# Mutating a nanobody against a PEGA domain protein

The target is a PEGA domain protein from Bremerella: MKTHAFSSLLVLLCLLFSGCGGNGIPRAAVQGTVTLDGKPIESGVIMFIPETVAPVALKITGGHYDSESDVNDRRGAVIGHCSVQIFANRPTGRSYTDVMTGEKMEETKQFVPAKYNERTELTAEVEAGRQTIDFHLES

The starting nanobody, numbered sequentially along its chain: EVQLVESGGGVVQPGGSLRLSCVASRIIYEFNVMAWYRQTPGNQRDWLATIIGPSNAKYADSVKGRFTVSRDNAKNTVYLQMNSLRPEDTALYYCRDEFLQYWGQGTLVTVSS

Here is the predicted structure of the unmutated complex.
């Protein structure tokens, strides 16, 4: 059986393709609605987390995120399978003093369940083109 | 406004280790997303590692197994432990708050004999 020779050729071919890539990681525009228990998440972050490439973090405003409107990175999410994490904070009613500036700040606490962030069960399949991916989360 | 200050850079021989620190001006909540990047002259900043929450970390293939990102929320600090350093790791190293999208000023790492 000559499978080792065939496999070696495939590995060599893959190395040649890798050597040609630059800043050409394929990406697609994503946007969508994010709710928790039927209510929009007014302010938060959604993360699209591929295996070996930098995650894409997009701001959630008024229950909506849109990679094409992000002021710092409009490239979109990496095409392919990724895990998704969603974070949002709300005030606790307590204050603290910022250690660097001396300014009084409101304490906040993350309120999205851990199954949607630290222990995320969320995934996405990002495809070429522009797409809508909505997340309707439940406590 | 968040201010990020990196430190711990220096000159080290190949095979050596360094630990970089990034101190934030605001409390780093356990769900903040912090990352490390590096830049060589004339090139774009390359992503190295991202820490999400207390211990969830992702790494670029070029540093996986050699670099470790961690955090100490009590000190508002994120670390990058760099082991088995190579001359190609010579760069200006930046931390970034991915939630607020702020960069630090950078700390220089030089790996040479």
């Amino acid at each position: 059986m000559k499978t080792h020779a065939f496999s070696s050729l495939l590995v060599l071919l893959c190395l040649l393709f890798s050597g040609c890539g630059g800043n050409g990681i394929p990406r697609a525009a994503v946007q969508g609605t994010v709710t928790l228990d039927g209510k929009p998440i007014e302010s938060g972050v959604i993360m699209f987390i591929p295996e070996t490439v930098a995650p894409v973090a997009l701001k959630i405003t008024g229950g909506h995120y849109d990679s094409e409107s992000d002021v710092n990175d409009r490239r979109g999410a990496v095409i392919g399978h990724c895990s998704v994490q969603i974070f949002a904070n709300r005030p606790t009613g307590r204050s603290y003093t910022d250690v660097m500036t001396g300014e009084k700040m409101e304490e906040t606490k993350q309120f999205v369940p851990a199954k949607y962030n630290e222990r995320t069960e969320l995934t996405a399949e990002v495809e070429a083109g522009r797409q809508t991916i909505d997340f309707h989360l439940e406590s | 406004e968040v201010q990020l200050v990196e430190s711990g850079g220096g000159v080290v021989q190949p095979g050596g280790s360094l630990r970089l620190s990034c101190v934030a001006s605001r409390i780093i909540y356990e769900f903040n997303v912090m990352a490390w990047y590096r830049q060589t002259p004339g090139n774009q900043r390359d992503w190295l590692a991202t820490i999400i929450g207390p211990s969830n970390a992702k790494y670029a293939d070029s540093v996986k197994g050699r670099f470790t990102v961690s955090r100490d929320n009590a000190k508002n600090t994120v670390y990058l432990q760099m082991n088995s350093l190579r001359p190609e790791d010579t760069a200006l190293y930046y931390c970034r708050d991915e939630f607020l999208q702020y960069w630090g000023q950078g700390t220089l790492v030089t790996v040479s004999s």

All structures and binding outcomes here are computed rather than measured.

## Tyr29Leu + Glu98Lys + Phe99Leu

The Tyr29Leu + Glu98Lys + Phe99Leu candidate is predicted to bind more weakly than the starting design, which remains the current lead. Beforehand, binder Phe99 in CDR3 rests on target Gly44 and Val45, while binder Tyr29 and Glu98 only graze the surface. The candidate has no reliable pose, so contacts cannot identify the costly mutation.

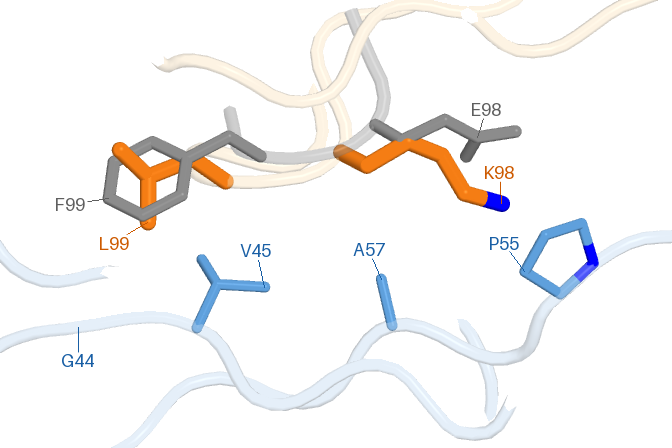
Phe99Leu and Glu98Lys near target Gly44, Val45 and Ala57, with old side chains gray, new ones orange and target residues blue. The close-ups each come from a single predicted structure, whose polar contacts are dashed; some don't hold up in repeat predictions, and the text doesn't count them.

## Ile27Phe + Thr50Tyr + Glu98Val

In a word, the prediction for Ile27Phe + Thr50Tyr + Glu98Val is worse. In the current lead, binder Ile27 lies against target Tyr96, and binder Thr50 against target Pro55. Aromatic rings may crowd these spots, but the new pose is too uncertain to tell.

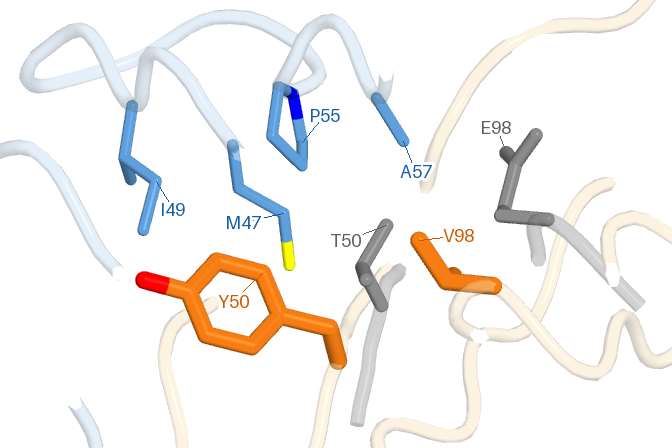
Thr50Tyr and Glu98Val near target Met47, Ile49, Pro55 and Ala57.

## Val33Ile + Tyr59Leu

Given Val33Ile + Tyr59Leu, binding is expected to stay about the same. The larger Ile33 in CDR1 keeps target Met47 and reaches Phe87, but binder Ile52 loses target Ile49, perhaps offsetting the gain. Binder position 59 makes no lasting contact either way. Neither mutation is kept.

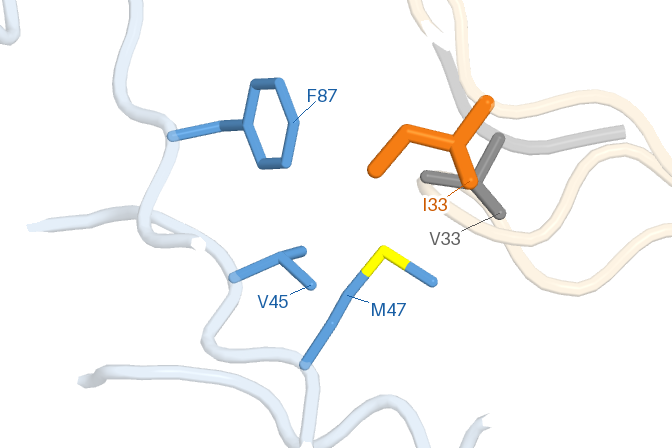
Val33Ile beside target Val45, Met47 and Phe87.

## Ile52Leu + Ala57Ile + Gln101Trp

Ile52Leu + Ala57Ile + Gln101Trp registers as a predicted improvement on the current lead. In CDR3, Gln101 hydrogen-bonds to target Asn72. Tryptophan gives up that bond but spreads across target Ala57, Lys59 and Asn72, plausibly burying more surface.

In CDR2, Leu52 keeps target Ile49 and releases Phe87, which binder Phe99 picks up. Binder position 57 has no steady contact. The contributions cannot be separated, and all three mutations carry forward.

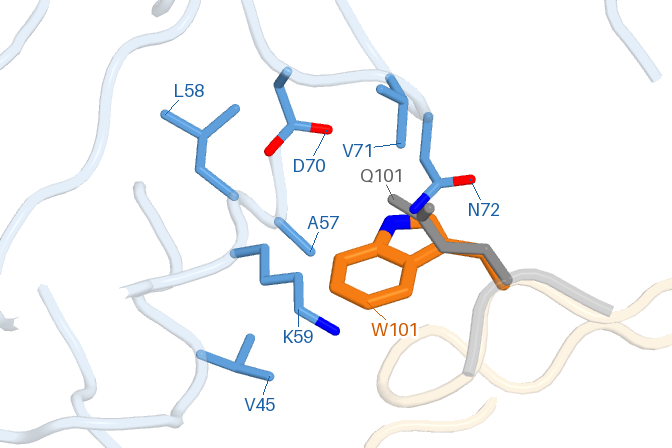
Gln101Trp among target Val45, Ala57, Leu58, Lys59 and Asn72.

## Ile28Leu + Phe99Leu

With Ile28Leu + Phe99Leu, modelled binding is far stronger than in the current lead. Binder Leu99 retains phenylalanine's contacts with target Val45 and Phe87 and adds Met47. Nearby, binder Trp101 gains target Val45 and a hydrogen bond to the backbone of target Ala57. Binder position 28 makes no lasting contact before or after.

A smaller, branched side chain may let CDR3 settle onto these hydrophobic strand residues. Yet Phe99Leu also appears in the weaker first candidate, so its context seems to matter. Both mutations are kept.

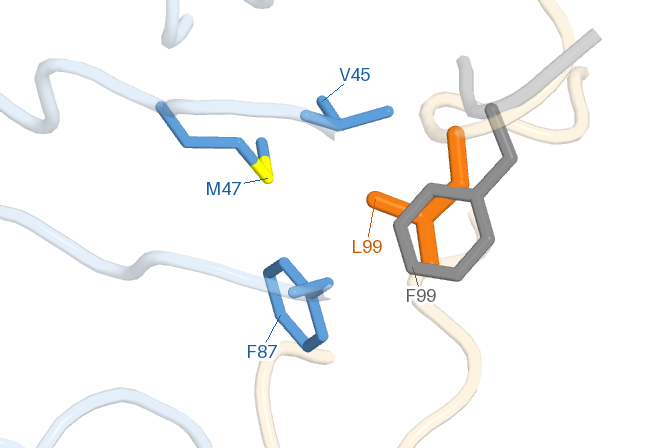
Phe99Leu beside target Val45, Met47 and Phe87.

## Ile27Asp + Trp101Tyr

The computed verdict on Ile27Asp + Trp101Tyr is far worse. Binder Tyr101 preserves the hydrogen bond to target Ala57 and reaches Asp73, but loses target Val45, Leu58 and Lys59. This suggests that tryptophan's breadth matters beyond its hydrogen bond. Binder position 27 only brushes target Tyr96 in either form, though its new charge could also contribute.

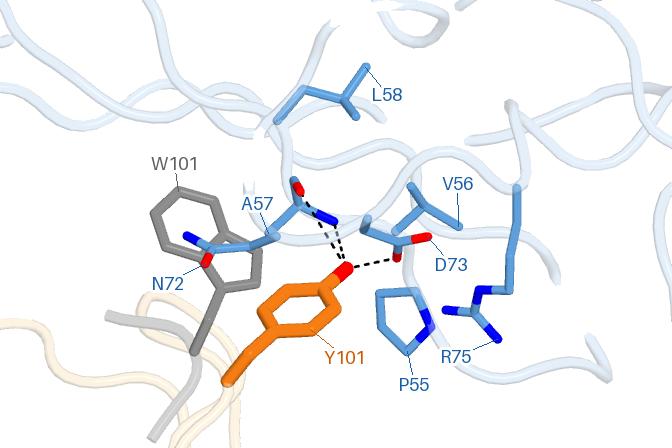
Trp101Tyr near target Ala57, Leu58, Asn72 and Asp73.

## Phe31Tyr + Leu52Tyr

Given Phe31Tyr + Leu52Tyr, expected binding is greatly diminished. Binder position 31 still meets target Gln110, while binder Tyr52 keeps target Ile49 and Gln85 but loses Met47. Elsewhere in the binder, Leu99 also leaves that methionine, Trp101 loses its hydrogen bond, and Lys58 loses its salt bridge to target Glu51. New hydrogen bonds from CDR2 to the target backbone apparently fail to compensate.

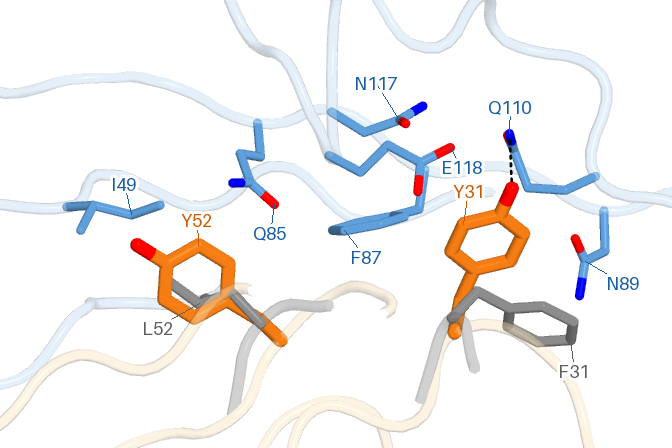
Phe31Tyr and Leu52Tyr near target Ile49, Gln85 and Gln110, with the old binder laid onto the new pose.

## Ile27Ser + Phe31Tyr + Leu99Tyr

Ile27Ser + Phe31Tyr + Leu99Tyr marks a large predicted regression from the current lead. Each mutation adds a hydroxyl, and binder Tyr99 replaces a leucine seated among target Val45, Met47 and Phe87. A bigger, more polar group may suit that patch poorly, although no dependable pose confirms this.

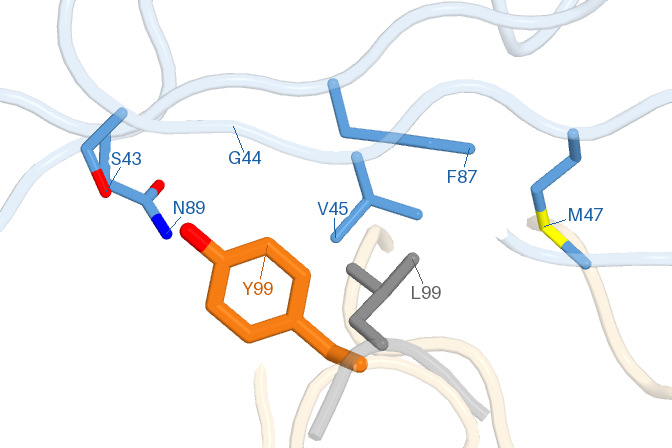
Leu99Tyr near target Val45, Met47 and Phe87.

## Thr50Ala + Asn56Arg

In the Thr50Ala + Asn56Arg candidate, predicted binding is far weaker. Shortening binder Thr50 leaves only a glancing contact with target Pro55. Binder Arg56 skims target Ser83, Gln85, Glu118 and Thr120, where asparagine skims only Gln85, and binder Leu52 trades packing against that glutamine for a backbone hydrogen bond. Light touches may be a poor substitute for close packing.

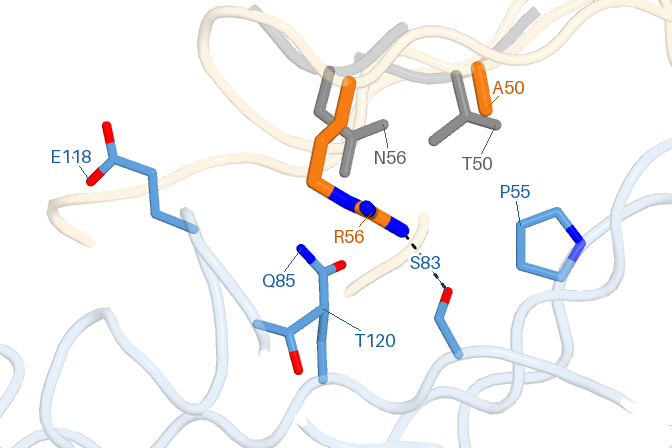
Asn56Arg and Thr50Ala near target Pro55, Gln85 and Glu118.

## Tyr29Gly + Glu98Tyr

Put briefly, the prediction for Tyr29Gly + Glu98Tyr is much worse. Binder Tyr98 presses against target Met47 and Ala57, which glutamate hardly reaches. However, binder Ser25 loses target Met100, binder Thr50 loses target Pro55, and the salt bridge to target Glu51 disappears. The ring may gain its contacts at the expense of others. Binder position 29 stays without a steady partner, but glycine could loosen CDR1.

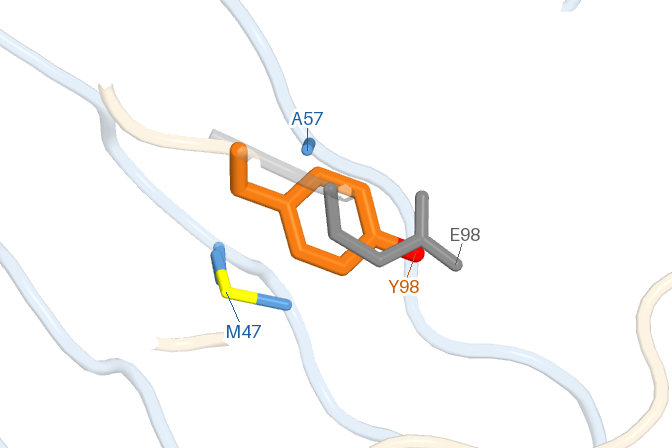
Glu98Tyr beside target Met47 and Ala57.

## Tyr29Phe + Asn32Ser

Given Tyr29Phe + Asn32Ser, binding is expected to improve. Neither CDR1 position holds a steady contact before or after, so the effect is probably indirect. The pose shifts, and binder Arg26 gains a backbone hydrogen bond to target Asp98 and a salt bridge with Glu103. Binder Val23 reaches target Met100, while binder Leu52 releases target Gln85. Both mutations join the current lead, in which binder Leu28 now lies against target Tyr96 and Thr108.

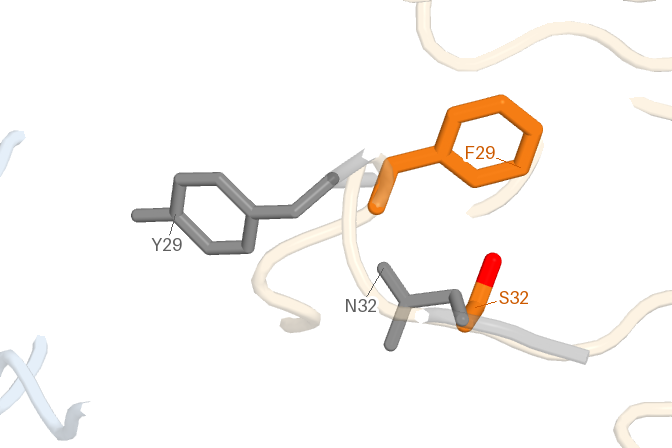
Tyr29Phe and Asn32Ser, with the old binder laid onto the new pose and no target residue close enough to draw.

## Pro54His + Trp101Gln

Pro54His + Trp101Gln is a large computed step back. It removes the binder proline that meets target Glu118 and the tryptophan spanning target Val45, Ala57, Leu58, Lys59 and Asn72. The candidate cannot be placed reliably, but the result fits a preference for tryptophan's broad ring.

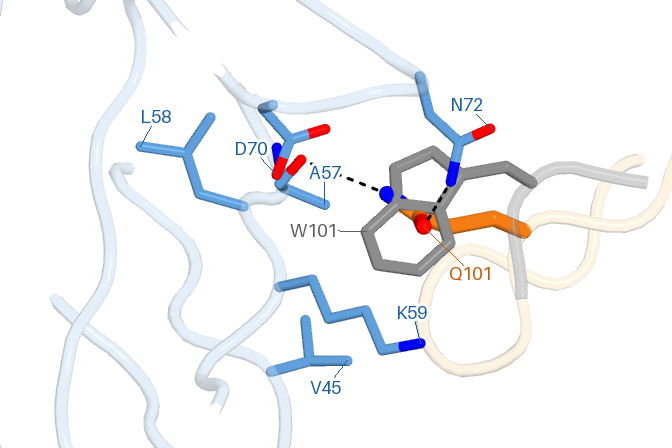
Trp101Gln among target Val45, Ala57, Leu58, Lys59 and Asn72.

## Leu28Glu + Thr50Arg

With Leu28Glu + Thr50Arg, modelled binding is far weaker than in the current lead. Both mutations put charges at packing sites, binder position 28 facing target Tyr96 and Thr108, and binder position 50 facing target Pro55. Stripping water from an unpaired charge is costly, which is a plausible explanation, though the pose is unresolved.

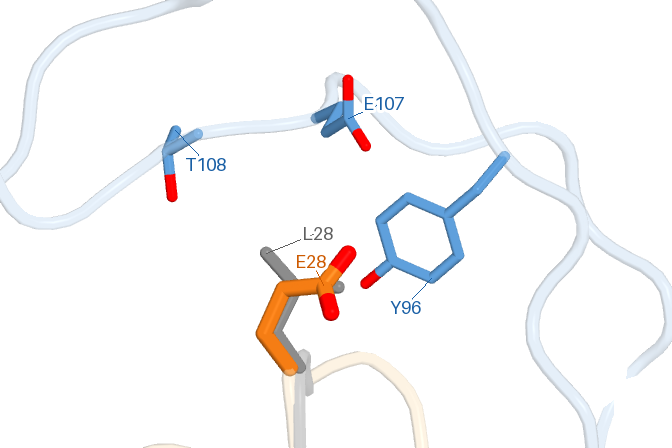
Leu28Glu near target Tyr96, Glu107 and Thr108, with the candidate laid onto the earlier pose.

## Leu52Arg + Lys58Arg

The short verdict on Leu52Arg + Lys58Arg is far worse predicted binding. In the current lead, binder Leu52 covers target Met47 and Ile49, while binder Lys58 lies along target Ile49 and pairs with Glu51. Lys58Arg preserves charge, so putting arginine into the leucine's hydrophobic site seems the likelier problem. No trustworthy pose is available to check.

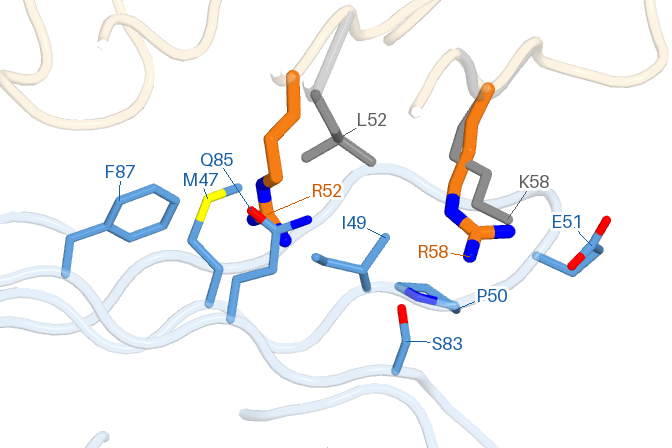
Leu52Arg and Lys58Arg near target Met47, Ile49 and Glu51, with the candidate laid onto the earlier pose.

## Arg26Pro + Val33Ala

Given Arg26Pro + Val33Ala, expected binding is diminished. Proline has neither a charge nor a backbone NH, and binder position 26 loses its hydrogen bond to target Asp98, salt bridge with Glu103 and packing against Met105. Binder Ala33 keeps target Met47 but falls short of Phe87. The pose shifts, and new contacts, including binder Ile27 replacing Leu28 on target Tyr96, apparently do not cover the losses.

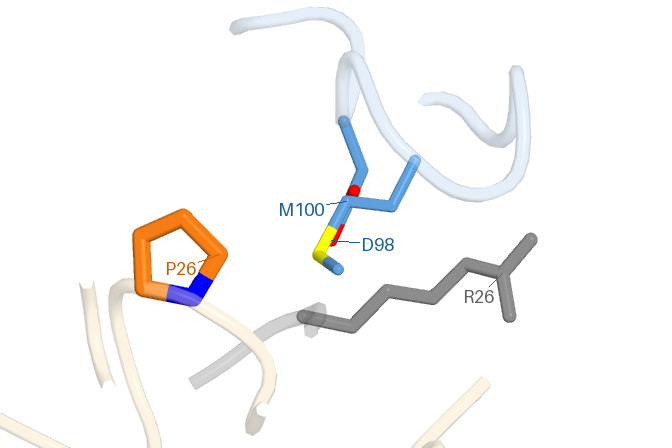
Arg26Pro near target Asp98 and Met100, with the old binder laid onto the new pose.

## Leu28Thr + Leu52Ile

Leu28Thr + Leu52Ile goes down as a predicted regression. Binder Thr28 hydrogen-bonds to target Thr108 but gives up leucine's packing there and against Tyr96. Binder Ile52 holds target Ile49 without Met47. Both replacements branch closer to the backbone than leucine and may lack its reach.

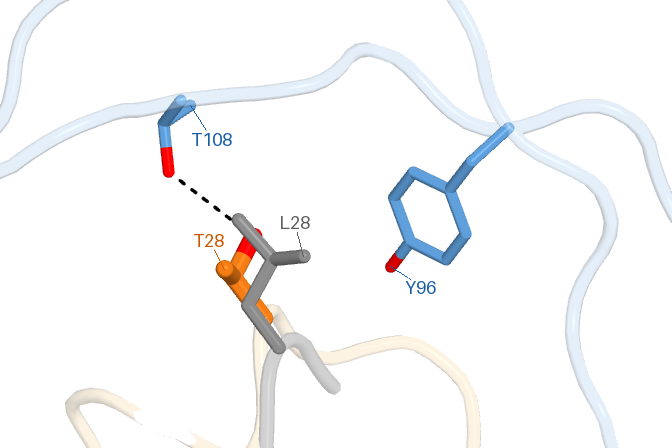
Leu28Thr beside target Tyr96 and Thr108.

## Arg26Val + Leu28Val

The Arg26Val + Leu28Val candidate is predicted to bind more weakly than the current lead. Binder Val26 merely grazes target Tyr96, abandoning Asp98, Glu103 and Met105, and binder Val28 has no lasting contact. In the shifted pose, binder Ser25 hydrogen-bonds to target Asp98 and binder Ile27 meets target Tyr96, but binder Glu1 approaches target Glu103, where like charges may repel.

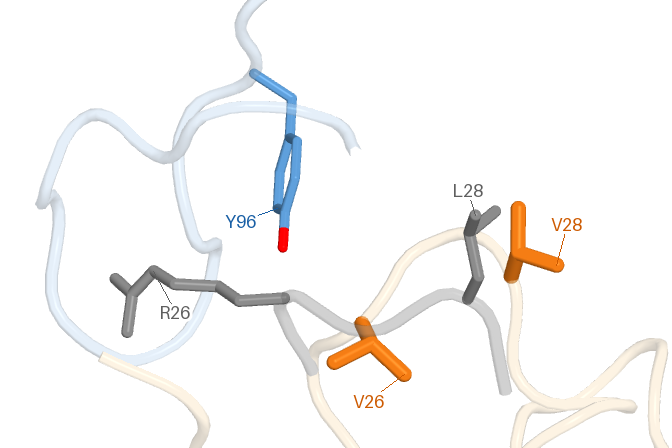
Arg26Val and Leu28Val near target Tyr96, with the old binder laid onto the new pose.

## Leu28Lys + Leu52Phe + Glu98Gly

Summed up in a word, the prediction for Leu28Lys + Leu52Phe + Glu98Gly is worse. Binder Lys28 keeps target Tyr96 but loses Thr108, and binder position 98 still touches only lightly. Binder Phe52 adds target Pro55 and Gln85, yet binder Thr50 loses that proline, binder Leu99 loses target Met47, and binder Trp101 loses its hydrogen bond. The same CDR3 losses accompany Leu52Tyr, suggesting that a ring here disturbs the wider fit.

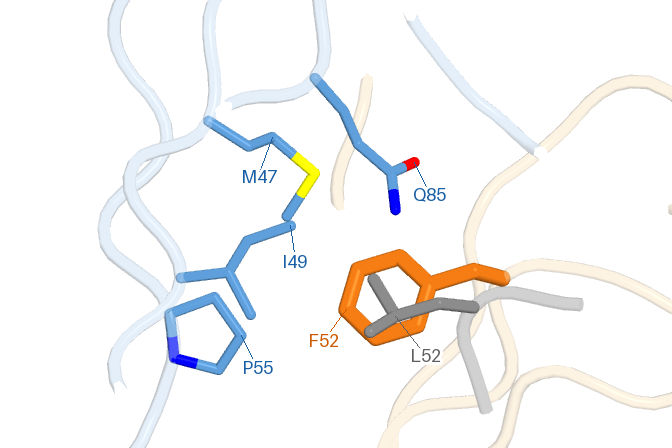
Leu52Phe among target Met47, Ile49, Pro55 and Gln85.

## The resulting design and what the predictions favor

The best design carries Ile28Leu + Tyr29Phe + Asn32Ser + Ile52Leu + Ala57Ile + Phe99Leu + Gln101Trp. It is predicted to bind far better than the start, with a confidently modelled interface.

Its sequence: EVQLVESGGGVVQPGGSLRLSCVASRILFEFSVMAWYRQTPGNQRDWLATILGPSNIKYADSVKGRFTVSRDNAKNTVYLQMNSLRPEDTALYYCRDELLWYWGQGTLVTVSS

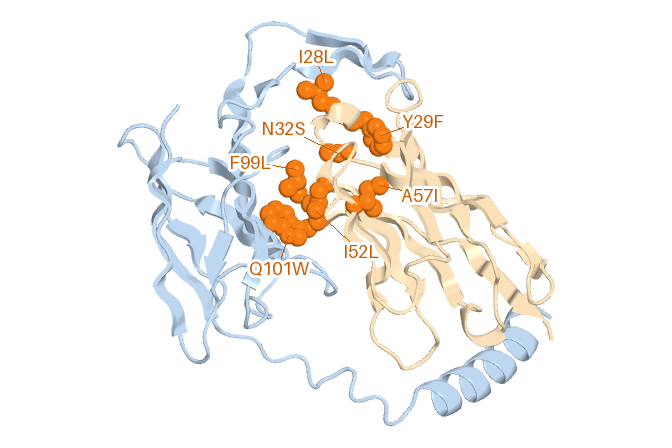
The whole final complex, with the target pale blue, the binder pale orange and side chains that differ from the start as orange spheres.

Because mutations come in groups, each positional preference is an inference. The predictions favor medium-sized aliphatic side chains, binder Val33, Leu52 and Leu99, over the target's hydrophobic patch of Val45, Met47, Ile49 and Phe87. Beside them, binder Trp101 supplies a broad ring and a hydrogen bond to the backbone of target Ala57. Binder Trp47 and the compact Thr50 cover the loop around target Pro55.

In CDR1, the predictions favor Leu28 against target Tyr96 and Thr108, with binder Phe29 and Ser32 as a pair that may help set the pose. Positive charges fit where they have partners: binder Arg26 with target Glu103, and binder Lys58 with target Glu51.

They disfavor charges at binder positions 28, 50 and 52, aromatic rings at 52 and 99, and smaller side chains at 26, 28 and 101. Above all, they count against adding local contacts at the cost of those the rest of the binder already makes.